Minibinder variants against a RimJ/RimL family N-acetyltransferase

The target is a RimJ/RimL family protein N-acetyltransferase from Alphaproteobacteria.

Target sequence: MSATTVSDVRATVLPPVPPDLAARGLGLRPETAQDQDFLRTLYVSVRWEELAAAEWSDDAKVGFLSQQFIFQTRHYKTHYAGAAWGIITDGGDPVGRLYLHQGPSDLRIIDISLLPSHRGQGIGAGFIRAVFAQGAVAGTGVSIHVEMFNHAARRLYERLGFVQTGDDKGVHRRMDWFPPST

Starting minibinder: MKIIKLRKLSIEQLIDELQKYAKLFGFDEELNFSSITNKAILYHLLSDFVIYGGDDDEVDEILEKIEDE

Predicted starting complex, target first:
């Protein structure tokens, strides 16, 4: 350790909104307790197609996924102390989330998702590039986990410059982006 | 490590485990997973219970039973 003492664990901060996304009316703010109904709805929308083959009513699917949302939320809050819990907004209305945790060796995207109405428009990619800049300033790469079956997300992350860094034997595939060398 | 062992399960075994976990966590109706035949989806759904469901002690106890088989 240099003359500076052991660095304190710093709270993760949200990136600034990219100027092109801000010009489109998109924002990014910390979540509040009032966002929980939105976050549940977002989670249900993200996971809905996984239950397409289930012979359950829509209400049963919503009930199941709402409980899984509670489990995930508890896990995230327990395991990622100091994380940034961001809400992506459009004209002030919640439309997605961006959850980040700055660790000693990587800036982790815990979760990035958008409502169906906001997918496929470059919004996710723009926020991910803002996270890349933040990781580079912090002197770390950026990491994400993607579900093994989610080939569209994997292809998007590859196009953005992520490479697979973990094996493919688990539920998720770890991918990392490394800042360019000088 | 625990998640890797779940990957060895057959589709039928994944469905059986999903039924057990759903019952353990008290879903109001007994949900039937047998119509889901995509192994990667079944594996992801089961791993949600393993990773995110209950406290870690409950999950570890269930996984220890699977590992001892």
């Amino acid at each position: 350790m240099s003359a500076t003492t052991v660095s304190d664990v710093r709270a993760t901060v949200l990136p600034p909104v990219p100027p092109d996304l801000a010009a489109r009316g998109l924002g990014l703010r910390p979540e509040t307790a009032q966002d929980q109904d939105f976050l549940r709805t977002l989670y249900v929308s993200v996971r809905w197609e996984e239950l397409a083959a289930a012979e359950w009513s829509d209400d049963a699917k919503v009930g199941f996924l709402s409980q899984q949302f509670i489990f995930q939320t508890r896990h995230y809050k327990t395991h990622y102390a100091g994380a940034a819990w961001g809400i992506i907004t459009d004209g002030g209305d919640p439309v997605g989330r961006l959850y980040l945790h700055q660790g000693p060796s990587d800036l982790r995207i815990i979760d990035i998702s958008l409502l169906p109405s906001h997918r496929g428009q470059g919004i996710g990619a723009g926020f991910i590039r803002a996270v890349f800049a933040q990781g580079a300033v912090a002197g770390t790469g950026v990491s994400i986990h993607v579900e093994m079956f989610n080939h569209a997300a994997r292809r998007l992350y590859e196009r953005l410059g992520f490479v697979q860094t973990g094996d493919d034997k688990g539920v998720h595939r770890r991918m990392d982006w490394f800042p360019p060398s000088t | 490590m625990k998640i890797i062992k779940l990957r060895k399960l057959s589709i039928e075994q994944l469905i059986d485990e999903l039924q057990k976990y759903a019952k353990l966590f008290g879903f109001d109706e007994e949900l039937n997973f047998s119509s889901i035949t995509n192994k990667a989806i079944l594996y992801h759904l089961l791993s949600d219970f393993v990773i995110y469901g209950g406290d870690d002690d409950e999950v570890d106890e269930i996984l220890e039973k699977i590992e001892d088989e």

The structures and binding outcomes described here were all computed by models; none was measured in a laboratory, and whether any of these designs really binds is unknown.

Variant 1. Two substitutions were made in the starting design: isoleucine 4 to serine, in helix 1, and alanine 22 to methionine, in helix 2. Ile4 made only marginal contact with the target's Lys169, and Ala22 had no steady contact. Predicted binding was stronger than for the starting design, so both substitutions were carried forward. Ser4 touched nothing steadily, while Met22 packed against the target's Trp56 and Phe64. A plausible reason is that the longer, greasy methionine covered aromatic surface that alanine could not reach, though the two changes were not tested apart.

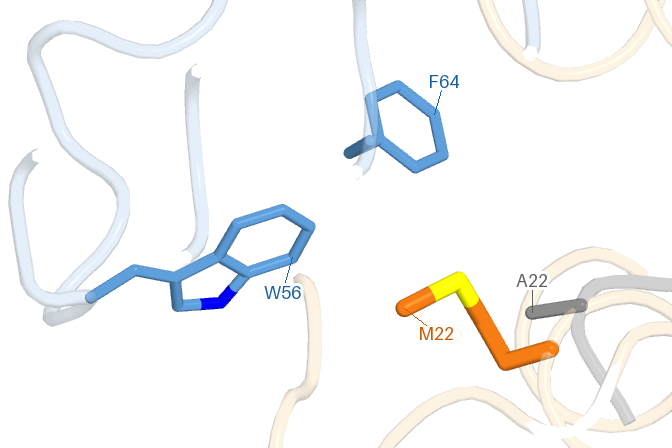
Alanine 22 to methionine, with the old side chain in gray, the new one in orange and the target's Trp56 and Phe64 in blue. Here and below, any dashes link polar atoms that lie close in one sampled model; the description keeps to bonds found in a majority of the models.

Variant 2. In the loop between helices 2 and 3, phenylalanine 27 was changed to serine and asparagine 32 to aspartate. Phe27 had packed on the target's Phe64 and Gln67, and the backbone of Asn32 had hydrogen-bonded to Trp56. The pair was predicted to be damaging, and the best design so far was kept. Ser27 had no steady contact, whereas Asp32 kept the backbone hydrogen bond. Serine is probably too short and polar to replace the phenyl ring, but a contribution from Asp32 cannot be excluded.

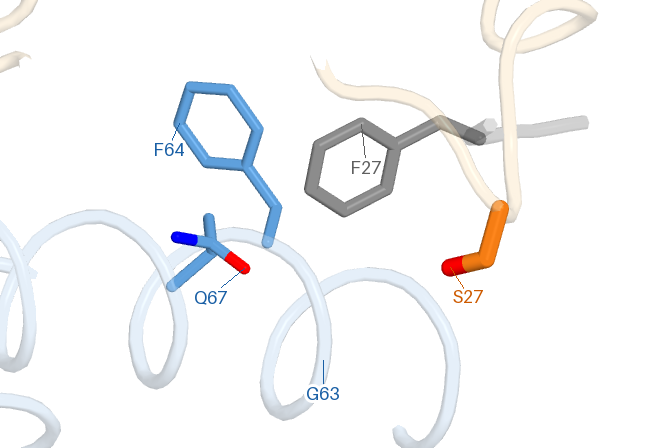
Phenylalanine 27 to serine, beside the target's Gly63, Phe64 and Gln67.

Variant 3. Arginine 7 in helix 1 became lysine, and aspartate 56, in the tail after helix 3, became glutamate. Arg7 had packed on the target's Lys169 and Gly170; Asp56 had touched nothing steadily. The predicted effect was neutral, and neither substitution was adopted. Lys7 only grazed Gly170, Glu56 remained without contact, and the backbone of the binder's Tyr52 gained a hydrogen bond to the target's Arg74. Both substitutions preserved charge, which may be why so little changed.

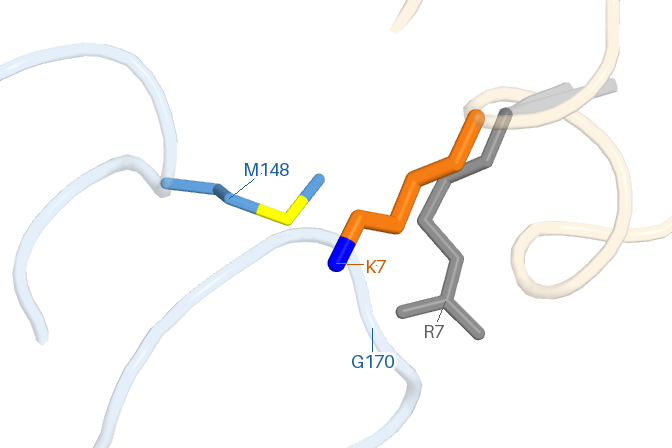
Arginine 7 to lysine near the target's Met148 and Gly170, with the old binder laid onto the new pose.

Variant 4. Leucine 45, in helix 3, was replaced by arginine, and aspartate 56 by lysine. Leu45 had packed on the target's Leu51 and Phe64, while Asp56 again had no partner. This variant was predicted to be tolerated, about level with the best design so far, which stayed in place. Arg45 formed a salt bridge with Glu50 and a hydrogen bond to Gln68, but it also sat close to Arg47, a like charge, and the binder's His44 lost its hydrogen bond to Glu50. The new polar contacts may have roughly paid for the lost greasy packing and the repulsion.

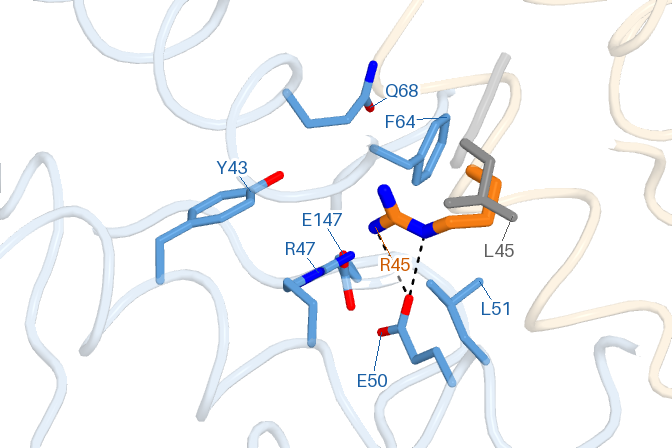
Leucine 45 to arginine, among the target's Tyr43, Arg47, Glu50, Leu51, Phe64, Gln68 and Glu147.

Variant 5. Three substitutions came together: phenylalanine 27 to glutamine, leucine 31 to tyrosine, and aspartate 55 to asparagine. Phe27 packed on the target's Phe64 and Gln67, Leu31 in the same loop packed on Trp56 and Ala60, and Asp55 in the tail made slight contact with His79. Predicted binding was essentially unchanged, and the earlier design was retained. Gln27 hydrogen-bonded to Gln67 but no longer packed on Phe64. Tyr31 did pack there, and its side chain hydrogen-bonded to the backbone of Ala60 and Phe64. Asn55 had no steady contact. The gains at 31 may have offset the lost ring at 27.

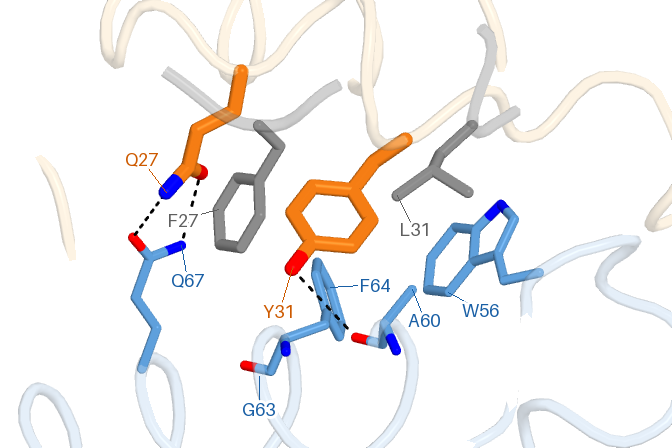
Leucine 31 to tyrosine and phenylalanine 27 to glutamine, with the target's Trp56, Ala60, Gly63, Phe64 and Gln67.

Variant 6. Arginine 7 was changed to aspartate, aspartate 55 to serine and aspartate 56 to proline. Of the three original residues, only Arg7 had firm contacts, with the target's Lys169 and Gly170. Even so, the set was predicted to be tolerated, with no clear gain or loss, and it was not carried forward. None of the new residues touched the target steadily. Reversing the charge at position 7 mattered little here, perhaps because that contact contributed little to begin with.

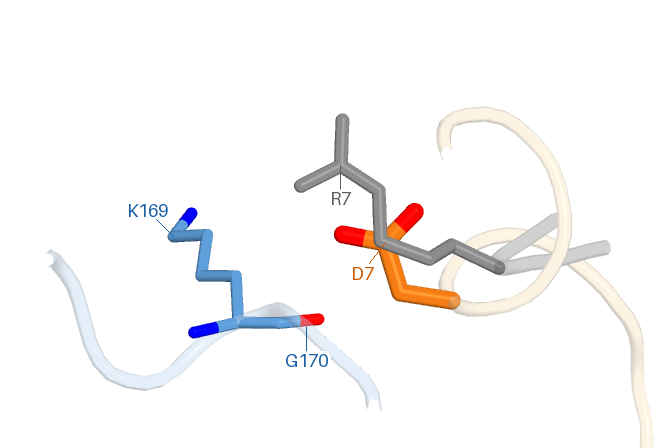
Arginine 7 to aspartate, near the target's Lys169 and Gly170.

Variant 7. Phenylalanine 33, in the loop, was changed to methionine, and isoleucine 41, in helix 3, to phenylalanine. Phe33 had packed on the target's Trp56 and Phe64, and Ile41 on Glu50. The two together were predicted to destabilize the complex severely, and the best design so far stood. The model did not settle on a reliable arrangement of the complex, so no new contacts can be described. The larger ring at 41 may not fit, or the flexible methionine may be a poor stand-in for Phe33; this variant cannot tell which.

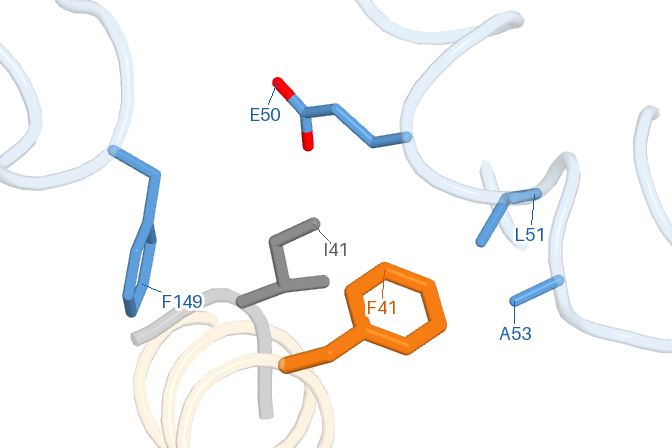
Isoleucine 41 to phenylalanine, with the target's Glu50, Leu51, Ala53 and Phe149.

Variant 8. Methionine 1 was changed to aspartate and glycine 53 to alanine. Met1, at the start of the chain, had no steady contact; Gly53, just after helix 3, lightly touched the target's Phe71. The pair was predicted to be advantageous, and it became part of the best design so far. Asp1 still met nothing on the target, while Ala53 packed on Phe71. The added methyl group probably helped cover that ring, although the contribution of Asp1 was not isolated.

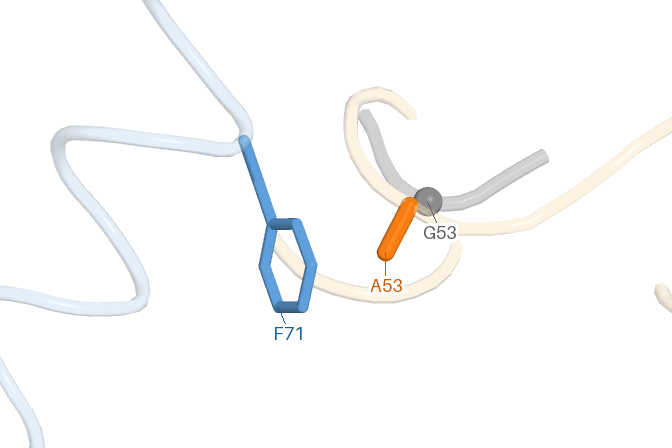
Glycine 53 to alanine, beside the target's Phe71.

Variant 9. Phenylalanine 33 was changed to valine and histidine 44, in helix 3, to tyrosine. Phe33 packed on the target's Trp56 and Phe64. His44 hydrogen-bonded to Arg47 and Glu50 and packed on Glu147, Phe149 and Val171. Predicted binding was far weaker, and both substitutions were dropped. Val33 kept Trp56 but lost Phe64. Tyr44 touched more residues than histidine had, adding His172 and a hydrogen bond to Glu147, but gave up the hydrogen bonds to Arg47 and Glu50. The smaller valine is one likely cause, since it covers less aromatic surface; the share due to Tyr44 is unknown.

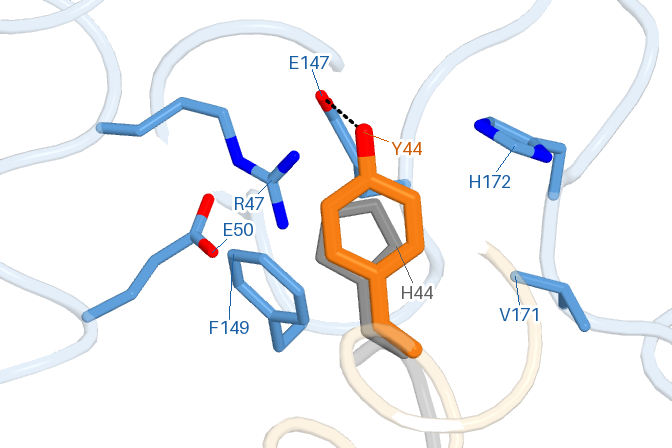
Histidine 44 to tyrosine, among the target's Arg47, Glu50, Glu147, Phe149, Val171 and His172.

Variant 10. Phenylalanine 27 became aspartate, and phenylalanine 49, in helix 3, became isoleucine. Phe27 packed on the target's Phe64 and Gln67; Phe49 packed on Phe64, Gln68 and Phe71. The predicted effect was negative, and the previous best remained. Asp27 had no steady contact and Ile49 only brushed Gln68. New packing by the binder's Ile3 on Gly170 and Tyr21 on Phe71 did not make up the difference. Two aromatic rings had left a greasy patch, which probably explains the loss, though not how it divides between them.

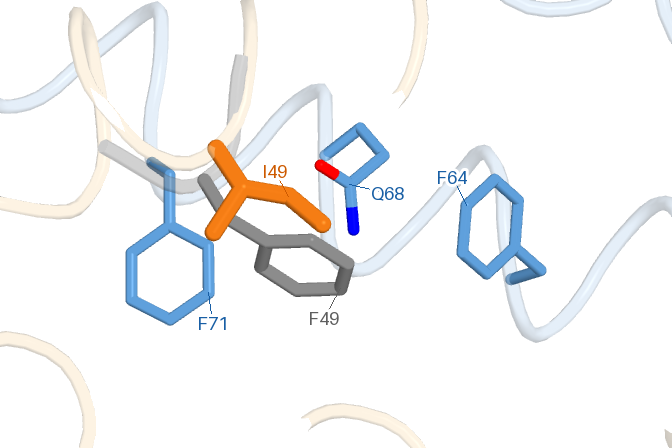
Phenylalanine 49 to isoleucine, with the target's Phe64, Gln68 and Phe71.

Variant 11. Phenylalanine 25, in helix 2, was changed to tyrosine, and isoleucine 41 to glutamine. Phe25 packed on the target's Phe71, and Ile41 on Glu50 and Phe149. Together they were predicted to be strongly damaging, and neither was kept. Tyr25 still packed on Phe71. The side chain of Gln41 hydrogen-bonded to the backbone of Glu50, but its packing was gone, and the binder's Arg7 lost its contacts with Lys169. Putting a polar side chain where a greasy one had packed is a likely part of the cause.

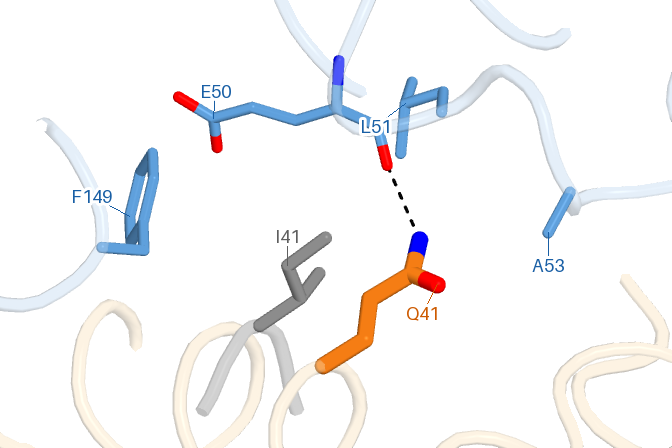
Isoleucine 41 to glutamine, with the target's Glu50, Leu51, Ala53 and Phe149.

Variant 12. This variant combined phenylalanine 27 to leucine, isoleucine 41 to phenylalanine and tyrosine 52 to proline. Phe27 packed on the target's Phe64 and Gln67, Ile41 on Glu50 and Phe149, and Tyr52, near the end of helix 3, on Phe71, Gln72 and His75. The complex was predicted to be greatly destabilized, leaving the best design so far unchanged. No trustworthy binding arrangement emerged, so the new contacts are unknown. Proline tends to disrupt helices and also removes the tyrosine ring, which may have contributed, but the three changes were not separated.

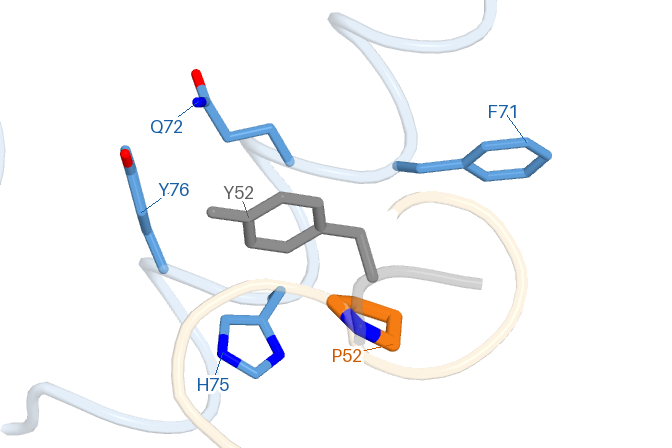
Tyrosine 52 to proline near the target's Phe71, Gln72, His75 and Tyr76, with the variant laid onto the earlier design's pose.

Variant 13. Phenylalanine 27 was changed to methionine and leucine 31 to tryptophan. Phe27 packed on the target's Phe64 and Gln67, and Leu31 on Trp56 and Ala60. Predicted binding dropped sharply, and the substitutions were discarded. Yet Met27 kept both of the old contacts, and Trp31 added packing on Phe64 and a side-chain hydrogen bond to the backbone of Ala60. Elsewhere, the binder's Met22 lost Trp56 and His44 lost its hydrogen bond to Arg47. These contacts do not account for so large a fall.

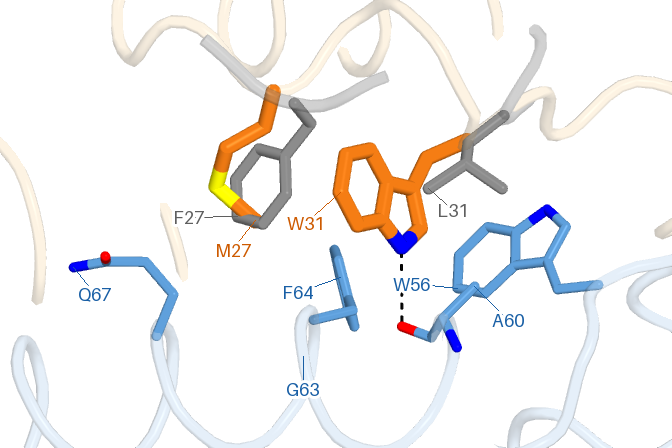
Leucine 31 to tryptophan and phenylalanine 27 to methionine, with the target's Trp56, Ala60, Gly63, Phe64 and Gln67.

Variant 14. Arginine 7 was changed to tyrosine and phenylalanine 27 to leucine. Arg7 packed on the target's Lys169, with its side chain hydrogen-bonded to that residue's backbone; Phe27 packed on Phe64 and Gln67. The pair was predicted to be tolerated, neither better nor worse than the best design so far, which was kept. Tyr7 packed on Met148 instead, and Leu27 held on to Gln67 only. Leucine is still greasy, which may have softened the loss of the ring.

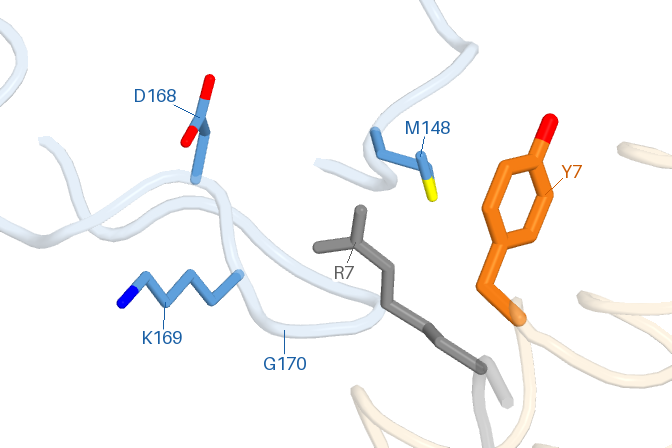
Arginine 7 to tyrosine, with the target's Met148, Asp168, Lys169 and Gly170.

Variant 15. Three substitutions were combined: phenylalanine 25 to lysine, alanine 40 to glutamine and tyrosine 43 to arginine, the last two in helix 3. Phe25 packed on the target's Phe71, Ala40 on Phe149, and Tyr43 on Gly170 and Val171. The predicted effect was positive, and all three were carried forward. Lys25 still packed on Phe71. Gln40 packed on Met148 and Phe149, and its side chain hydrogen-bonded to the backbone of Phe149. Arg43 barely met Gly170 and Val171. The longer, polar glutamine offers the clearest new contacts, but its contribution was not isolated.

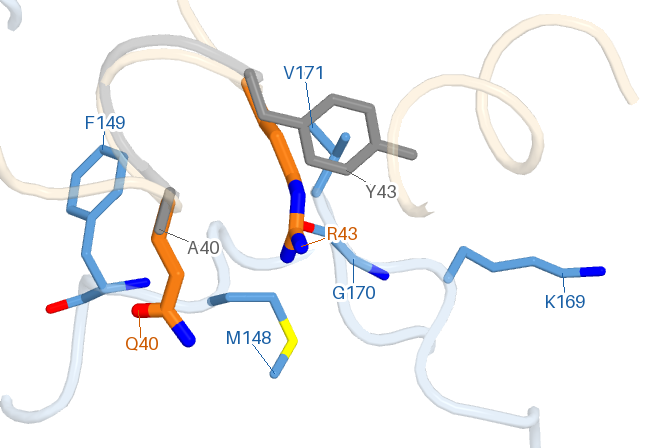
Tyrosine 43 to arginine and alanine 40 to glutamine, with the target's Met148, Phe149, Lys169, Gly170 and Val171.

The last variant was the overall best, with predicted binding far stronger than that of the starting design. It carries Asp1, Ser4, Met22, Lys25, Gln40, Arg43 and Ala53.

Final design: DKISKLRKLSIEQLIDELQKYMKLKGFDEELNFSSITNKQILRHLLSDFVIYAGDDDEVDEILEKIEDE

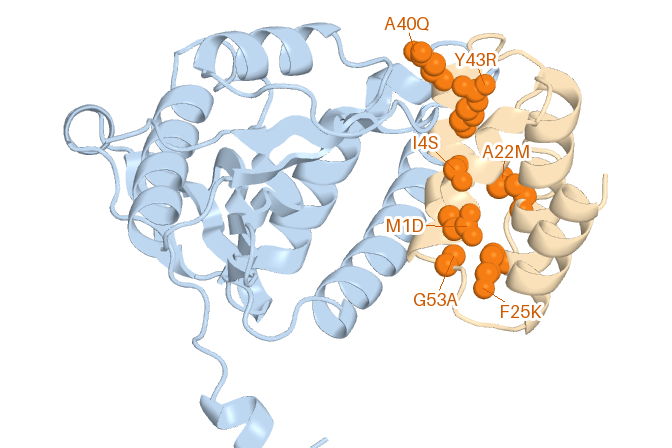
The whole final complex, with the target in pale blue, the binder in pale orange and the side chains that differ from the start as orange spheres.

What this target wants from a binder is, first, greasy cover for its aromatic patch of Trp56, Phe64 and Phe71. The predictions favor phenylalanine at 33 and 49, tyrosine at 52, methionine at 22 and alanine at 53. Phenylalanine at 27 is the safest choice: serine and aspartate appeared in weaker variants, while glutamine and leucine were each tolerated in some company. Leucine at 31 served well; tyrosine was tolerated there, but tryptophan came with a large loss.

Next to this patch, isoleucine at 41 seems worth keeping, since every variant with phenylalanine or glutamine there fared far worse, always alongside other changes. Histidine at 44 suits the charged pair Arg47 and Glu50, and glutamine at 40 can both pack on Phe149 and bond to its backbone. Position 45 accepted either leucine or arginine.

Other positions were forgiving. Position 7 took lysine, aspartate or tyrosine without a clear change, and the tail at 55 and 56 was similarly indifferent. Lysine at 25 was compatible with a better design. The main things to avoid are shrinking Phe33, removing the ring at 49, changing Ile41 and placing proline at 52. Because substitutions were tested in groups, each of these cautions is an inference that single changes would need to confirm.